# Reading a cold shock protein's surface through a designed minibinder

## The target and its site

Our target was a cold shock domain-containing protein from Streptomyces, a member of a family best known for binding single-stranded nucleic acids.

Target sequence: MVSGRVVRFDGARGYGFIAPEHGGEDVFLHVNDMLIPESYVHTGTAVEFEIEDGDRGLKASSVRLAEGPDGKPLTPPRPLSASASGAADDDTLCDVLSSAEYTRDVTDVLLESAPSLTGAQILQIRRGLLQFAKNHGWTEG

The binder was a 90-residue minibinder.

Starting design: SPPRFRFKLPRDVRVADVAGVDVTADYVDRNGRPRTIRFSGRKRLRRNARGRLVFDAAADMSYRALRDLWYAYDDARPPRFTIRVRYKRR

Computed backbone of the complex, before any changes:
């Protein structure tokens, strides 16, 4: 368990950075790794967290408000005012694959997950899945 | 505002035509040293709410790269981005 203070945070992006109390590089923080509402987190918030080592580097996990000796938060929990969420229409992104990419990936999944399928069955299943994905706008091409 | 590191591709580009995207970010770190971050790939092509094809570079960056680039913007030393879209021949 490590203590630190939030030095960057942006709720629209969903991530930020924590400066550990005892020094070192600032640690990545994602909203999905917080045990407290993100509205309680801002620059200067004192937090306690664990460090995980992942593919993209070290990140904080189980992030919660740091407590003083009396058991009360060192940074009083004061929710910030809600920000209007409708102003950032470019924030929503959806994955998109070409039809060839989708077909190749689905074929690999079927071969790995159900190796008893015949080639004819794989071809028929992936054709239906491709059409389903096209109908939902998940593929282009 | 902190940067999003999302790069819109030209309007006439179809996802089926893209072989890959190469991004280079040149910046100066906190110690005054020039740094270059390079990444490329085809994954992380997305559509935004307006239907524009976007390369989401932040999804592929290491946390250290995200920090360094965010801090460069905060220090009024914005990185220089070079984006190259590679196309399939059709």
């Amino acid at each position: 368990m490590v203590s630190g203070r939030v030095v960057r945070f942006d709720g629209a992006r969903g991530y930020g950075f924590i400066a550990p109390e005892h020094g070192g590089e600032d640690v990545f923080l994602h909203v999905n790794d917080m045990l407290i509402p993100e509205s309680y987190v801002h620059t200067g918030t004192a937090v306690e967290f664990e460090i995980e080592d992942g593919d993209r580097g070290l990140k904080a996990s189980s992030v919660r408000l740091a407590e003083g000796p009396d058991g009360k938060p060192l940074t009083p929990p004061r929710p910030l005012s809600a920000s209007a969420s409708g102003a950032a229409d470019d924030d929503t992104l959806c994955d998109v694959l070409s039809s060839a990419e989708y077909t190749r990936d689905v074929t690999d999944v079927l071969l790995e997950s159900a190796p008893s399928l015949t080639g004819a069955q794989i071809l028929q299943i992936r054709r239906g899945l491709l059409q389903f994905a096209k109908n939902h706008g998940w593929t282009e091409g | 505002s902190p940067p999003r590191f999302r790069f819109k591709l030209p309007r006439d580009v179809r996802v089926a035509d893209v072989a890959g995207v190469d991004v280079t970010a040149d910046y100066v770190d906190r110690n005054g040293r020039p740094r270059t971050i390079r990444f490329s790939g085809r994954k992380r092509l997305r559509r935004n709410a307006r239907g524009r094809l976007v390369f989401d570079a932040a999804a592929d960056m290491s946390y250290r790269a995200l920090r360094d680039l965010w801090y460069a913007y905060d220090d009024a030393r914005p990185p220089r981005f070079t984006i190259r879209v590679r196309y399939k021949r059709r």

The site on the target has two characters. One part is aromatic and strand-built, with F9, Y15, F17 and F28 beside the basic residues R8, R56 and K59. The other is strongly acidic: D89, D90 and D91, then D95, E101 and E140. The binder met the first part mostly with helix 1, where Y63, L66, R67, W70, Y71 and D74 faced the target. It met the second mostly with arginines: R6 on strand 1, R42 in a loop, and R46 and R47 on strand 4.

Both the structures and the direction of each change in binding came from computation; no measurement has confirmed them. Whether any of these designs really binds is unknown. Each candidate was compared with the working design, meaning the best one so far.

## Helix 1, strand 5 and the N-terminal loop

The first candidate was Y71R, on helix 1. Affinity for the target after this swap was predicted to be reduced, so the working design stayed as it was. Y71 had packed against the target's R8 and hydrogen-bonded to its D26. The new arginine formed a salt bridge with D26, but it also sat close to R8. Repulsion between those two positive charges probably cost more than the salt bridge returned.

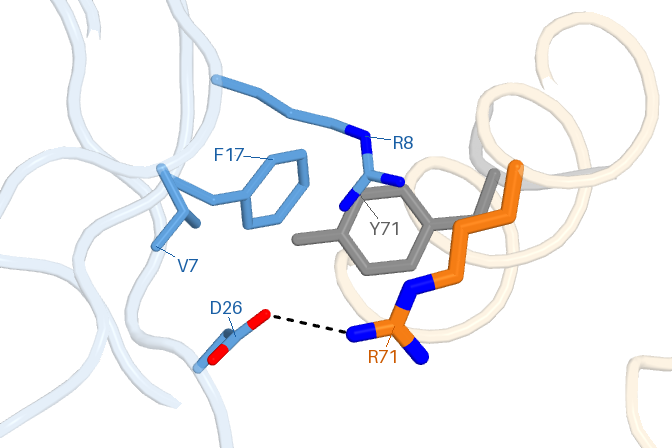
Close-up of Y71R, with the old side chain in gray, the new one in orange and target residues V7, R8, F17 and D26 in blue. Only one of the repeated predictions is pictured each time, with dashes for its possible hydrogen bonds; only those that persist from model to model count as bonds in the text.

Next came D56T/R67W, one swap on strand 5 and one on helix 1. This binder was predicted to bind the target far more loosely, and neither swap was kept. D56 had packed on the target's L93, while R67 had packed on F17 and paired with E25. The model could not place the variant reliably, so its new contacts are unknown. Tryptophan carries no charge to pair with E25, which may have contributed, but the two swaps cannot be separated.

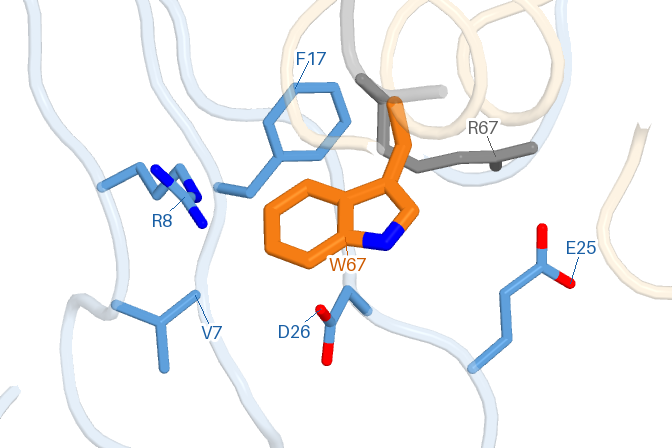
Close-up of R67W, with target residues V7, R8, F17, E25 and D26.

The next candidate was R4D, in the N-terminal loop. What was assessed was binding to the target, and the variant was predicted to bind about as strongly as the working design, which was left unchanged. R4 had made a salt bridge with the target's D91 while crowding R13, a like charge. D4 ended that crowding but came close to the acidic D89. One unfavorable pairing had perhaps been exchanged for another.

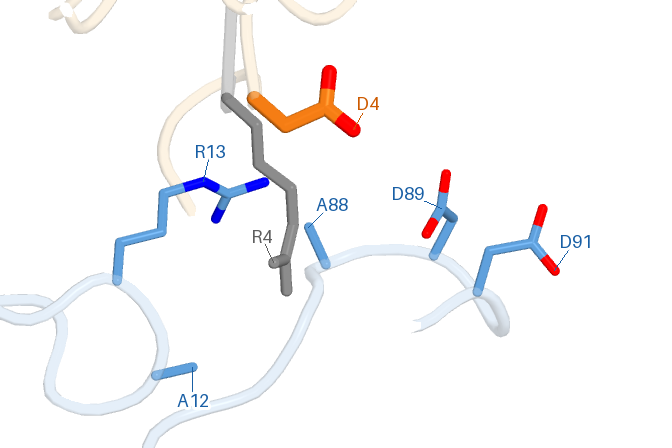
Close-up of R4D, with target residues A12, R13, A88, D89 and D91.

Then helix 1 again, with Y63I. Following this swap, binding to the target was predicted to be greatly reduced, and Y63 stayed. That tyrosine had packed across the target's F28, R56, G57, L58 and K59, and its backbone had hydrogen-bonded to the backbone of R56. With isoleucine, no dependable model of the interface emerged. Isoleucine is greasy but has no aromatic ring, and that loss is the likeliest reason.

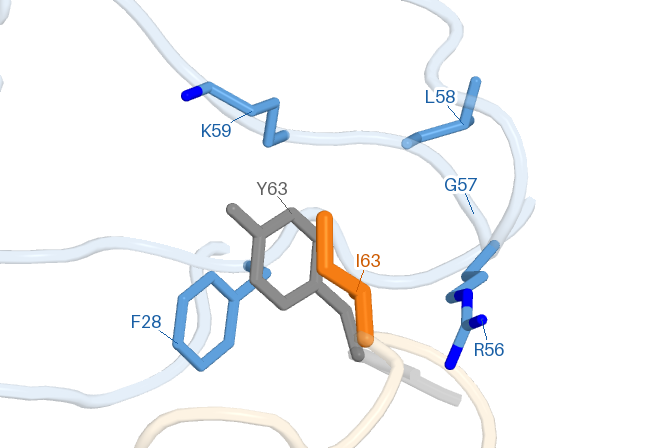
Close-up of Y63I, with target residues F28, R56, G57, L58 and K59.

L66E followed, one helical turn along. The L66E variant was modelled as a weaker binder than the working design, and it was set aside. L66 had packed on the target's Y15. E66 formed a salt bridge with R56 instead, while P2 lost its packing on R13 and the backbone of A58 lost its hydrogen bond to R56. A charged side chain probably suits this aromatic neighborhood less well than a greasy one, even with a salt bridge in return.

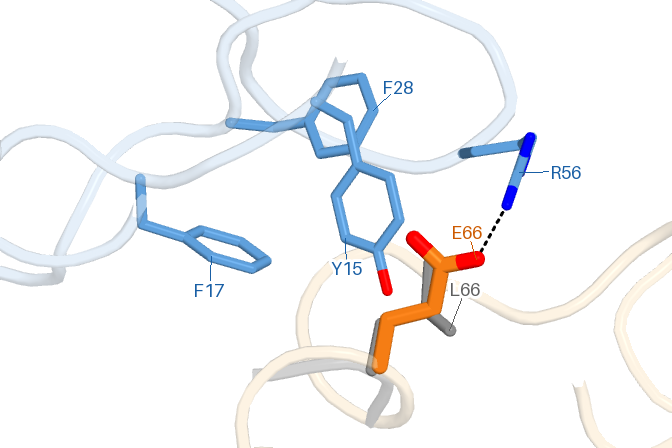
Close-up of L66E, with target residues Y15, F17, F28 and R56.

## Strand 4 and the acidic stretch

The next candidate paired N48Y on strand 4 with D74W on helix 1. Affinity for the target after N48Y/D74W was predicted to be much reduced, so neither was carried forward. N48 had made only slight contact with the target's D90, T92 and L93, whereas D74 had held a salt bridge with R8. The variant's binding pose was too uncertain to read. Tryptophan cannot replace that salt bridge, which may be part of the story, though the pair was never split.

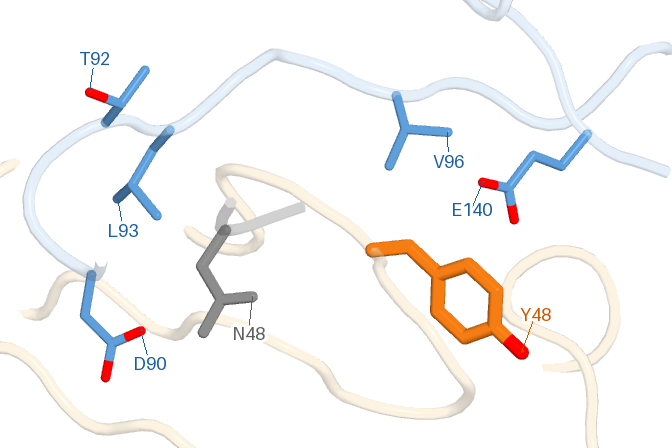
Close-up of N48Y, laid onto the earlier design's pose, with target residues D90, T92, L93, V96 and E140.

L45E was also on strand 4. With this swap, the binder was predicted to bind the target more loosely, and L45 was retained. The leucine had only grazed the target's D95 and V96, so there was little contact to lose. The variant's own placement could not be trusted. The plausible reason is charge: glutamate brings a negative group toward a stretch that already holds D95.

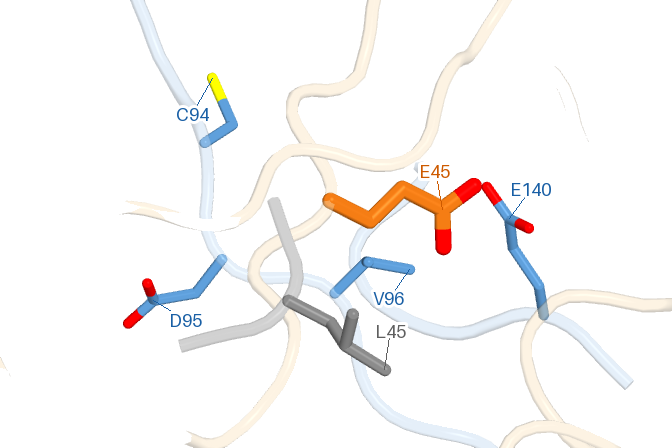
Close-up of L45E, laid onto the earlier design's pose, with target residues C94, D95, V96 and E140.

R47K, two residues further on, kept the charge and changed its carrier. Binding to the target was again what was assessed, and the variant was predicted to bind as strongly as the working design, which still did not change. K47 reproduced every contact of R47: the backbone pairing with the target's C94, the packing on V96 and the salt bridge with E140. Either positive side chain seems able to serve here.

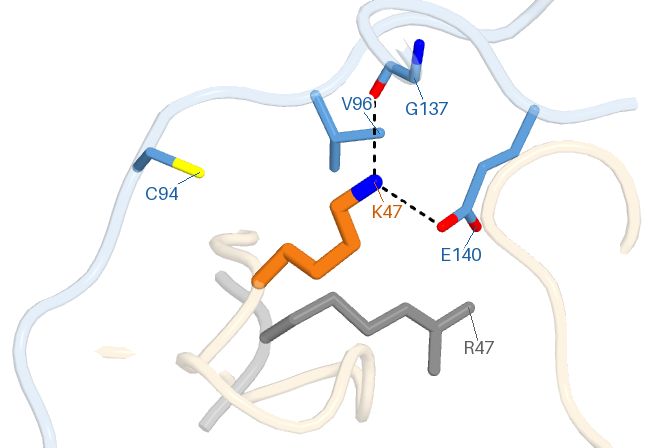
Close-up of R47K, with target residues C94, V96, G137 and E140.

## Along helix 1

Y63T returned to the tyrosine on helix 1. Following Y63T, binding to the target was predicted to be greatly reduced, and the swap was dropped. The contacts at stake were the same, from F28 through K59 on the target, and once more the model offered no reliable arrangement. Threonine is small and not aromatic, so it probably could not cover the surface that tyrosine had covered.

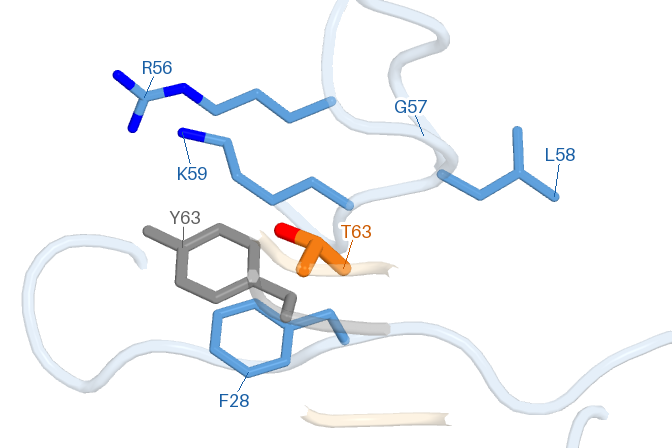
Close-up of Y63T, with target residues F28, R56, G57, L58 and K59.

Y73H sat on the same helix, at a position with no steady contact with the target. The Y73H variant was predicted to be a stronger binder than the working design, and it became the new one. H73 did not touch the target consistently either. Elsewhere, the binder's R6 gained a salt bridge with the target's D91, but nothing in the contacts links that to position 73. The cause remains open.

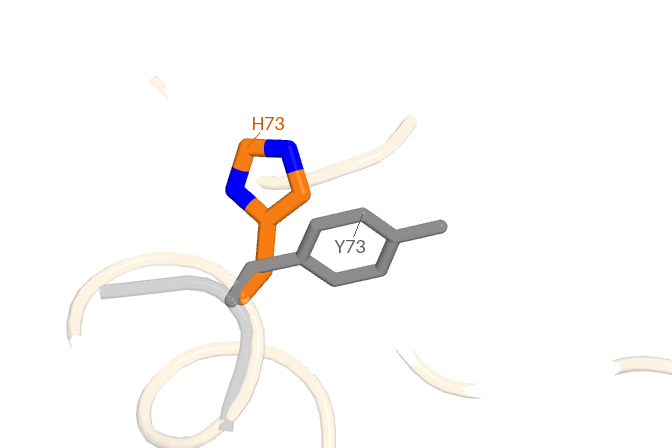
Close-up of Y73H, where no target residue is close enough to be drawn.

Y63E was built on that updated design. Affinity for the target after Y63E was predicted to be much reduced, so Y63 stayed in place. Glutamate, like threonine and isoleucine, lacks the aromatic ring that had packed on F28 and its neighbors, and the model again failed to settle on a credible pose. Losing the ring remains the simplest explanation that covers all three.

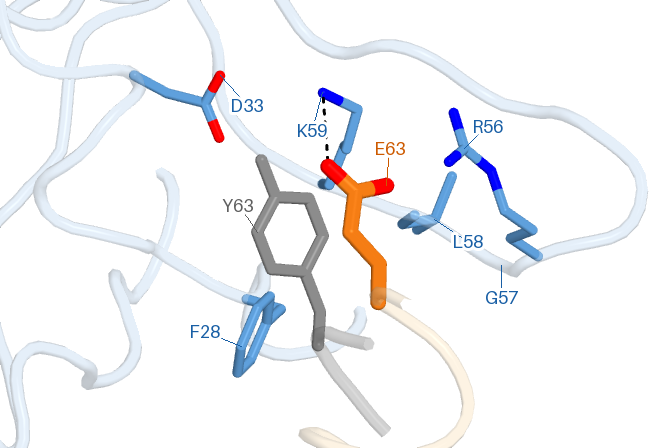
Close-up of Y63E, with target residues F28, D33, R56, G57, L58 and K59.

Y63V/W70Q changed two helix residues at once. This binder was predicted to bind the target far more loosely, and the working design kept both aromatics. W70 had packed across the target's R8, F9, D10, Y15, G16 and F17, a broad set of contacts. No trustworthy pose came back. Two aromatic side chains had gone together, which plausibly explains the size of the loss but not how much each contributed.

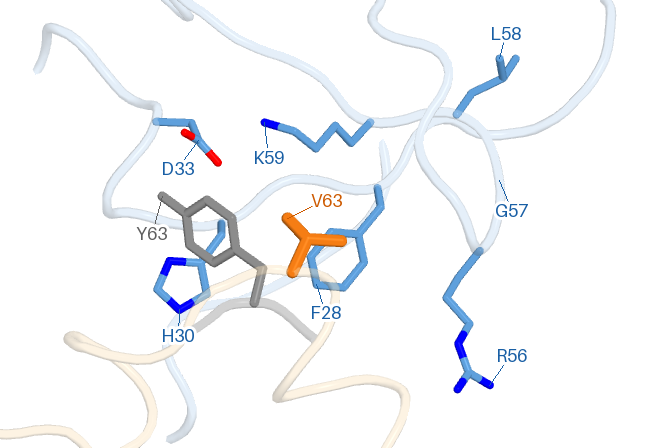
Close-up of Y63V, with target residues F28, H30, D33, R56, G57, L58 and K59.

## The N-terminal loops

P2E came next, near the start of the chain. The question was binding to the target, and the variant was predicted to bind about as strongly as the working design, so P2 remained. P2 had packed on the target's D10, R13 and Y15. E2 kept only D10, a like charge. Meanwhile, L66 gained packing on Y15 and F17, and R6 lost its salt bridge with D91. These gains and losses may have roughly canceled.

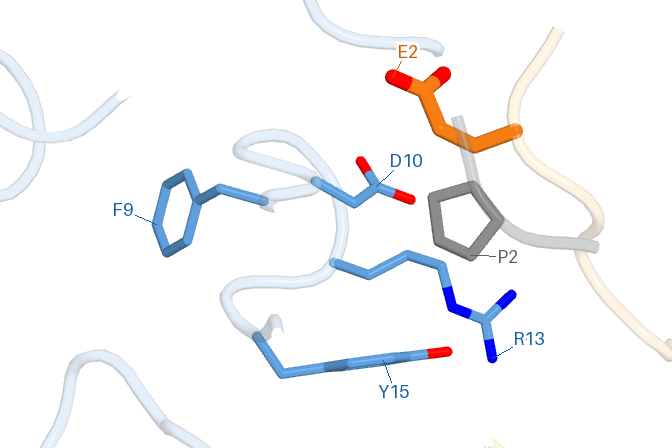
Close-up of P2E, with target residues F9, D10, R13 and Y15.

V15L lay in a loop facing the target's V96, S98 and E140. Following V15L, binding to the target was predicted to be essentially unaltered, and V15 was kept. L15 held on to V96 but gave up the other two. L66 picked up packing on Y15, F17 and F28, while P2 lost Y15. Exchanging one greasy side chain for another was probably a mild change here.

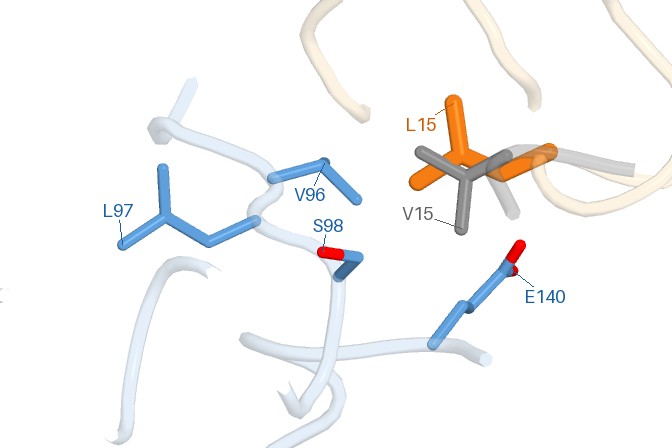
Close-up of V15L, with target residues V96, L97, S98 and E140.

R4D then reappeared, this time in the design carrying Y73H. The R4D variant was predicted to be a stronger binder than the working design, and D4 was carried forward. R4 had bridged to the target's D90 and D91 while crowding R13; D4 touched R13 only lightly. L66 gained Y15 and F17, though R47 lost its packing on V96. Relief from the like charge at R13 may have helped, this time without D4 coming close to D89. Why the same swap had been neutral before is not settled.

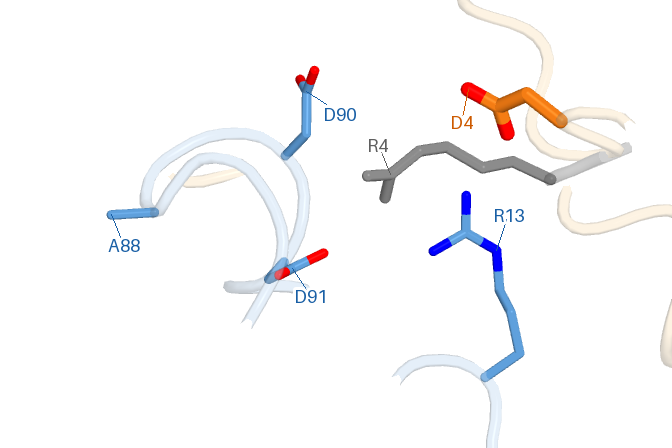
Close-up of R4D in the later design, with target residues R13, A88, D90 and D91.

## Helix 1 and the loop before it

R67V tested the helix position facing the target's F17. Affinity for the target after R67V was predicted to be reduced, and R67 stayed. V67 still packed on F17, so that contact does not account for the drop. L66 lost Y15, R47 lost its packing on E140, and the backbone of A59 lost a hydrogen bond to R56. Removing a positive charge near the acidic E25 and D26 is a likely factor.

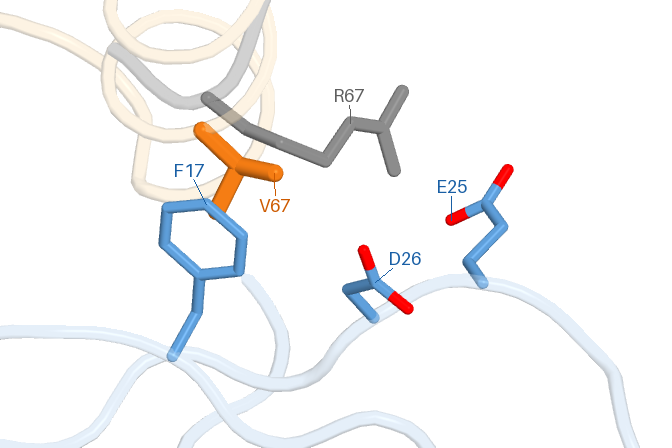
Close-up of R67V, with target residues F17, E25 and D26.

A58V sat in the loop leading into helix 1. With it, the binder was predicted to bind the target much as the working design did, so it was not adopted. V58 added packing on the target's Y15 and kept the backbone hydrogen bond to R56. However, the neighboring A59 lost its own bond to R56. The extra greasy contact may simply have been offset.

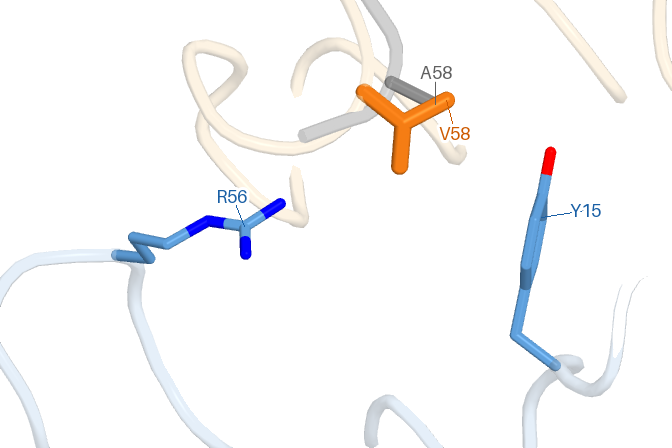
Close-up of A58V, with target residues Y15 and R56.

M61Q/Y63W joined a loop swap to one on helix 1. As judged by binding to the target, the variant was predicted to be far weaker than the working design, and neither swap was kept. W63 retained all of the tyrosine's listed contacts. Q61 lost the backbone hydrogen bond to the target's R56, and farther away S1 lost D10 and R42 lost its salt bridge with E101. Those losses fit the direction, but they do not fully explain the size of the drop or say which swap caused it.

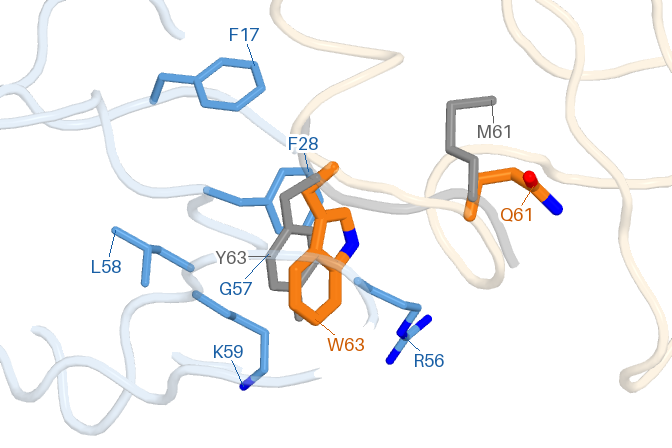
Close-up of M61Q/Y63W, with target residues F17, F28, R56, G57, L58 and K59.

A58V/Y71I combined the loop valine with a new residue on helix 1. Following these swaps, binding to the target was predicted to be enhanced, and both entered the working design. V58 again packed on the target's Y15. I71 kept its packing on R8 but gave up D26, which R67 now engaged through a salt bridge. Isoleucine adds no charge beside R8, unlike the earlier arginine. Since A58V alone had been neutral, Y71I probably mattered, though it was never tried by itself.

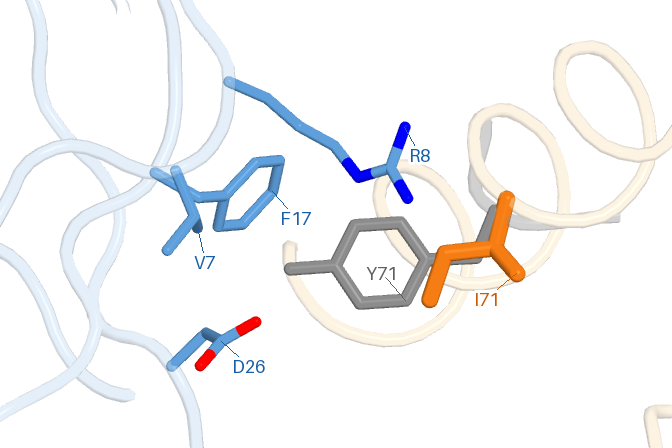
Close-up of Y71I, with target residues V7, R8, F17 and D26.

## The final design

The best design overall carried four swaps from the start: R4D, A58V, Y71I and Y73H. It was predicted to bind far better than the starting design.

Final design: SPPDFRFKLPRDVRVADVAGVDVTADYVDRNGRPRTIRFSGRKRLRRNARGRLVFDAVADMSYRALRDLWIAHDDARPPRFTIRVRYKRR

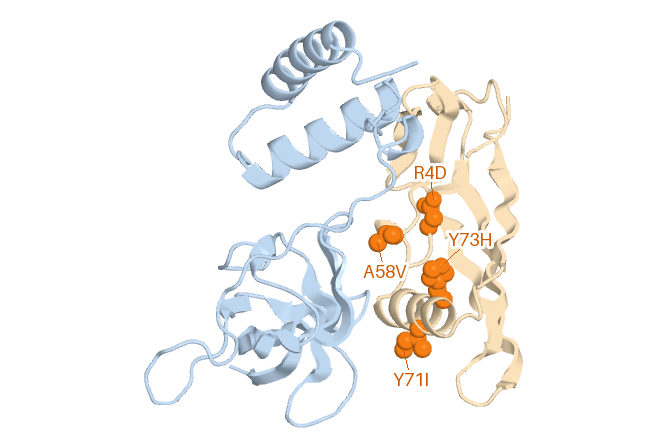
The whole final complex, with the target in pale blue, the binder in pale orange and the side chains that differ from the start as orange spheres.

## What this target wants from a binder

The predictions favor an aromatic and greasy helix against the target's Y15, F17 and F28. Tyrosine at 63 looked most important: isoleucine, threonine and glutamate each brought a large predicted loss on their own. Valine and tryptophan did too, but only alongside other swaps, so even another aromatic is not a proven substitute. W70 has the broadest contacts on the aromatic face and seems worth keeping, although it was never tested alone. Position 66 favors a greasy residue over glutamate.

Charge needs to be matched locally. R67 is favored near E25 and D26, and position 47 accepts arginine or lysine opposite E140. R6, R42, R44 and R46 also pair with acids in the final model, though none was swapped. Acid at 45, near D95, is best avoided, as is a positive charge at 71, beside R8. An uncharged isoleucine looks promising there, with the caveat that it arrived with A58V. D74 pairs with R8, but its only swap came with another.

The loops were more forgiving: P2E and V15L made little predicted difference. Aspartate at 4 was neutral in one design and helpful in another, so a swap's value can depend on its background. And Y73H is a reminder that a predicted gain can come without a contact to explain it.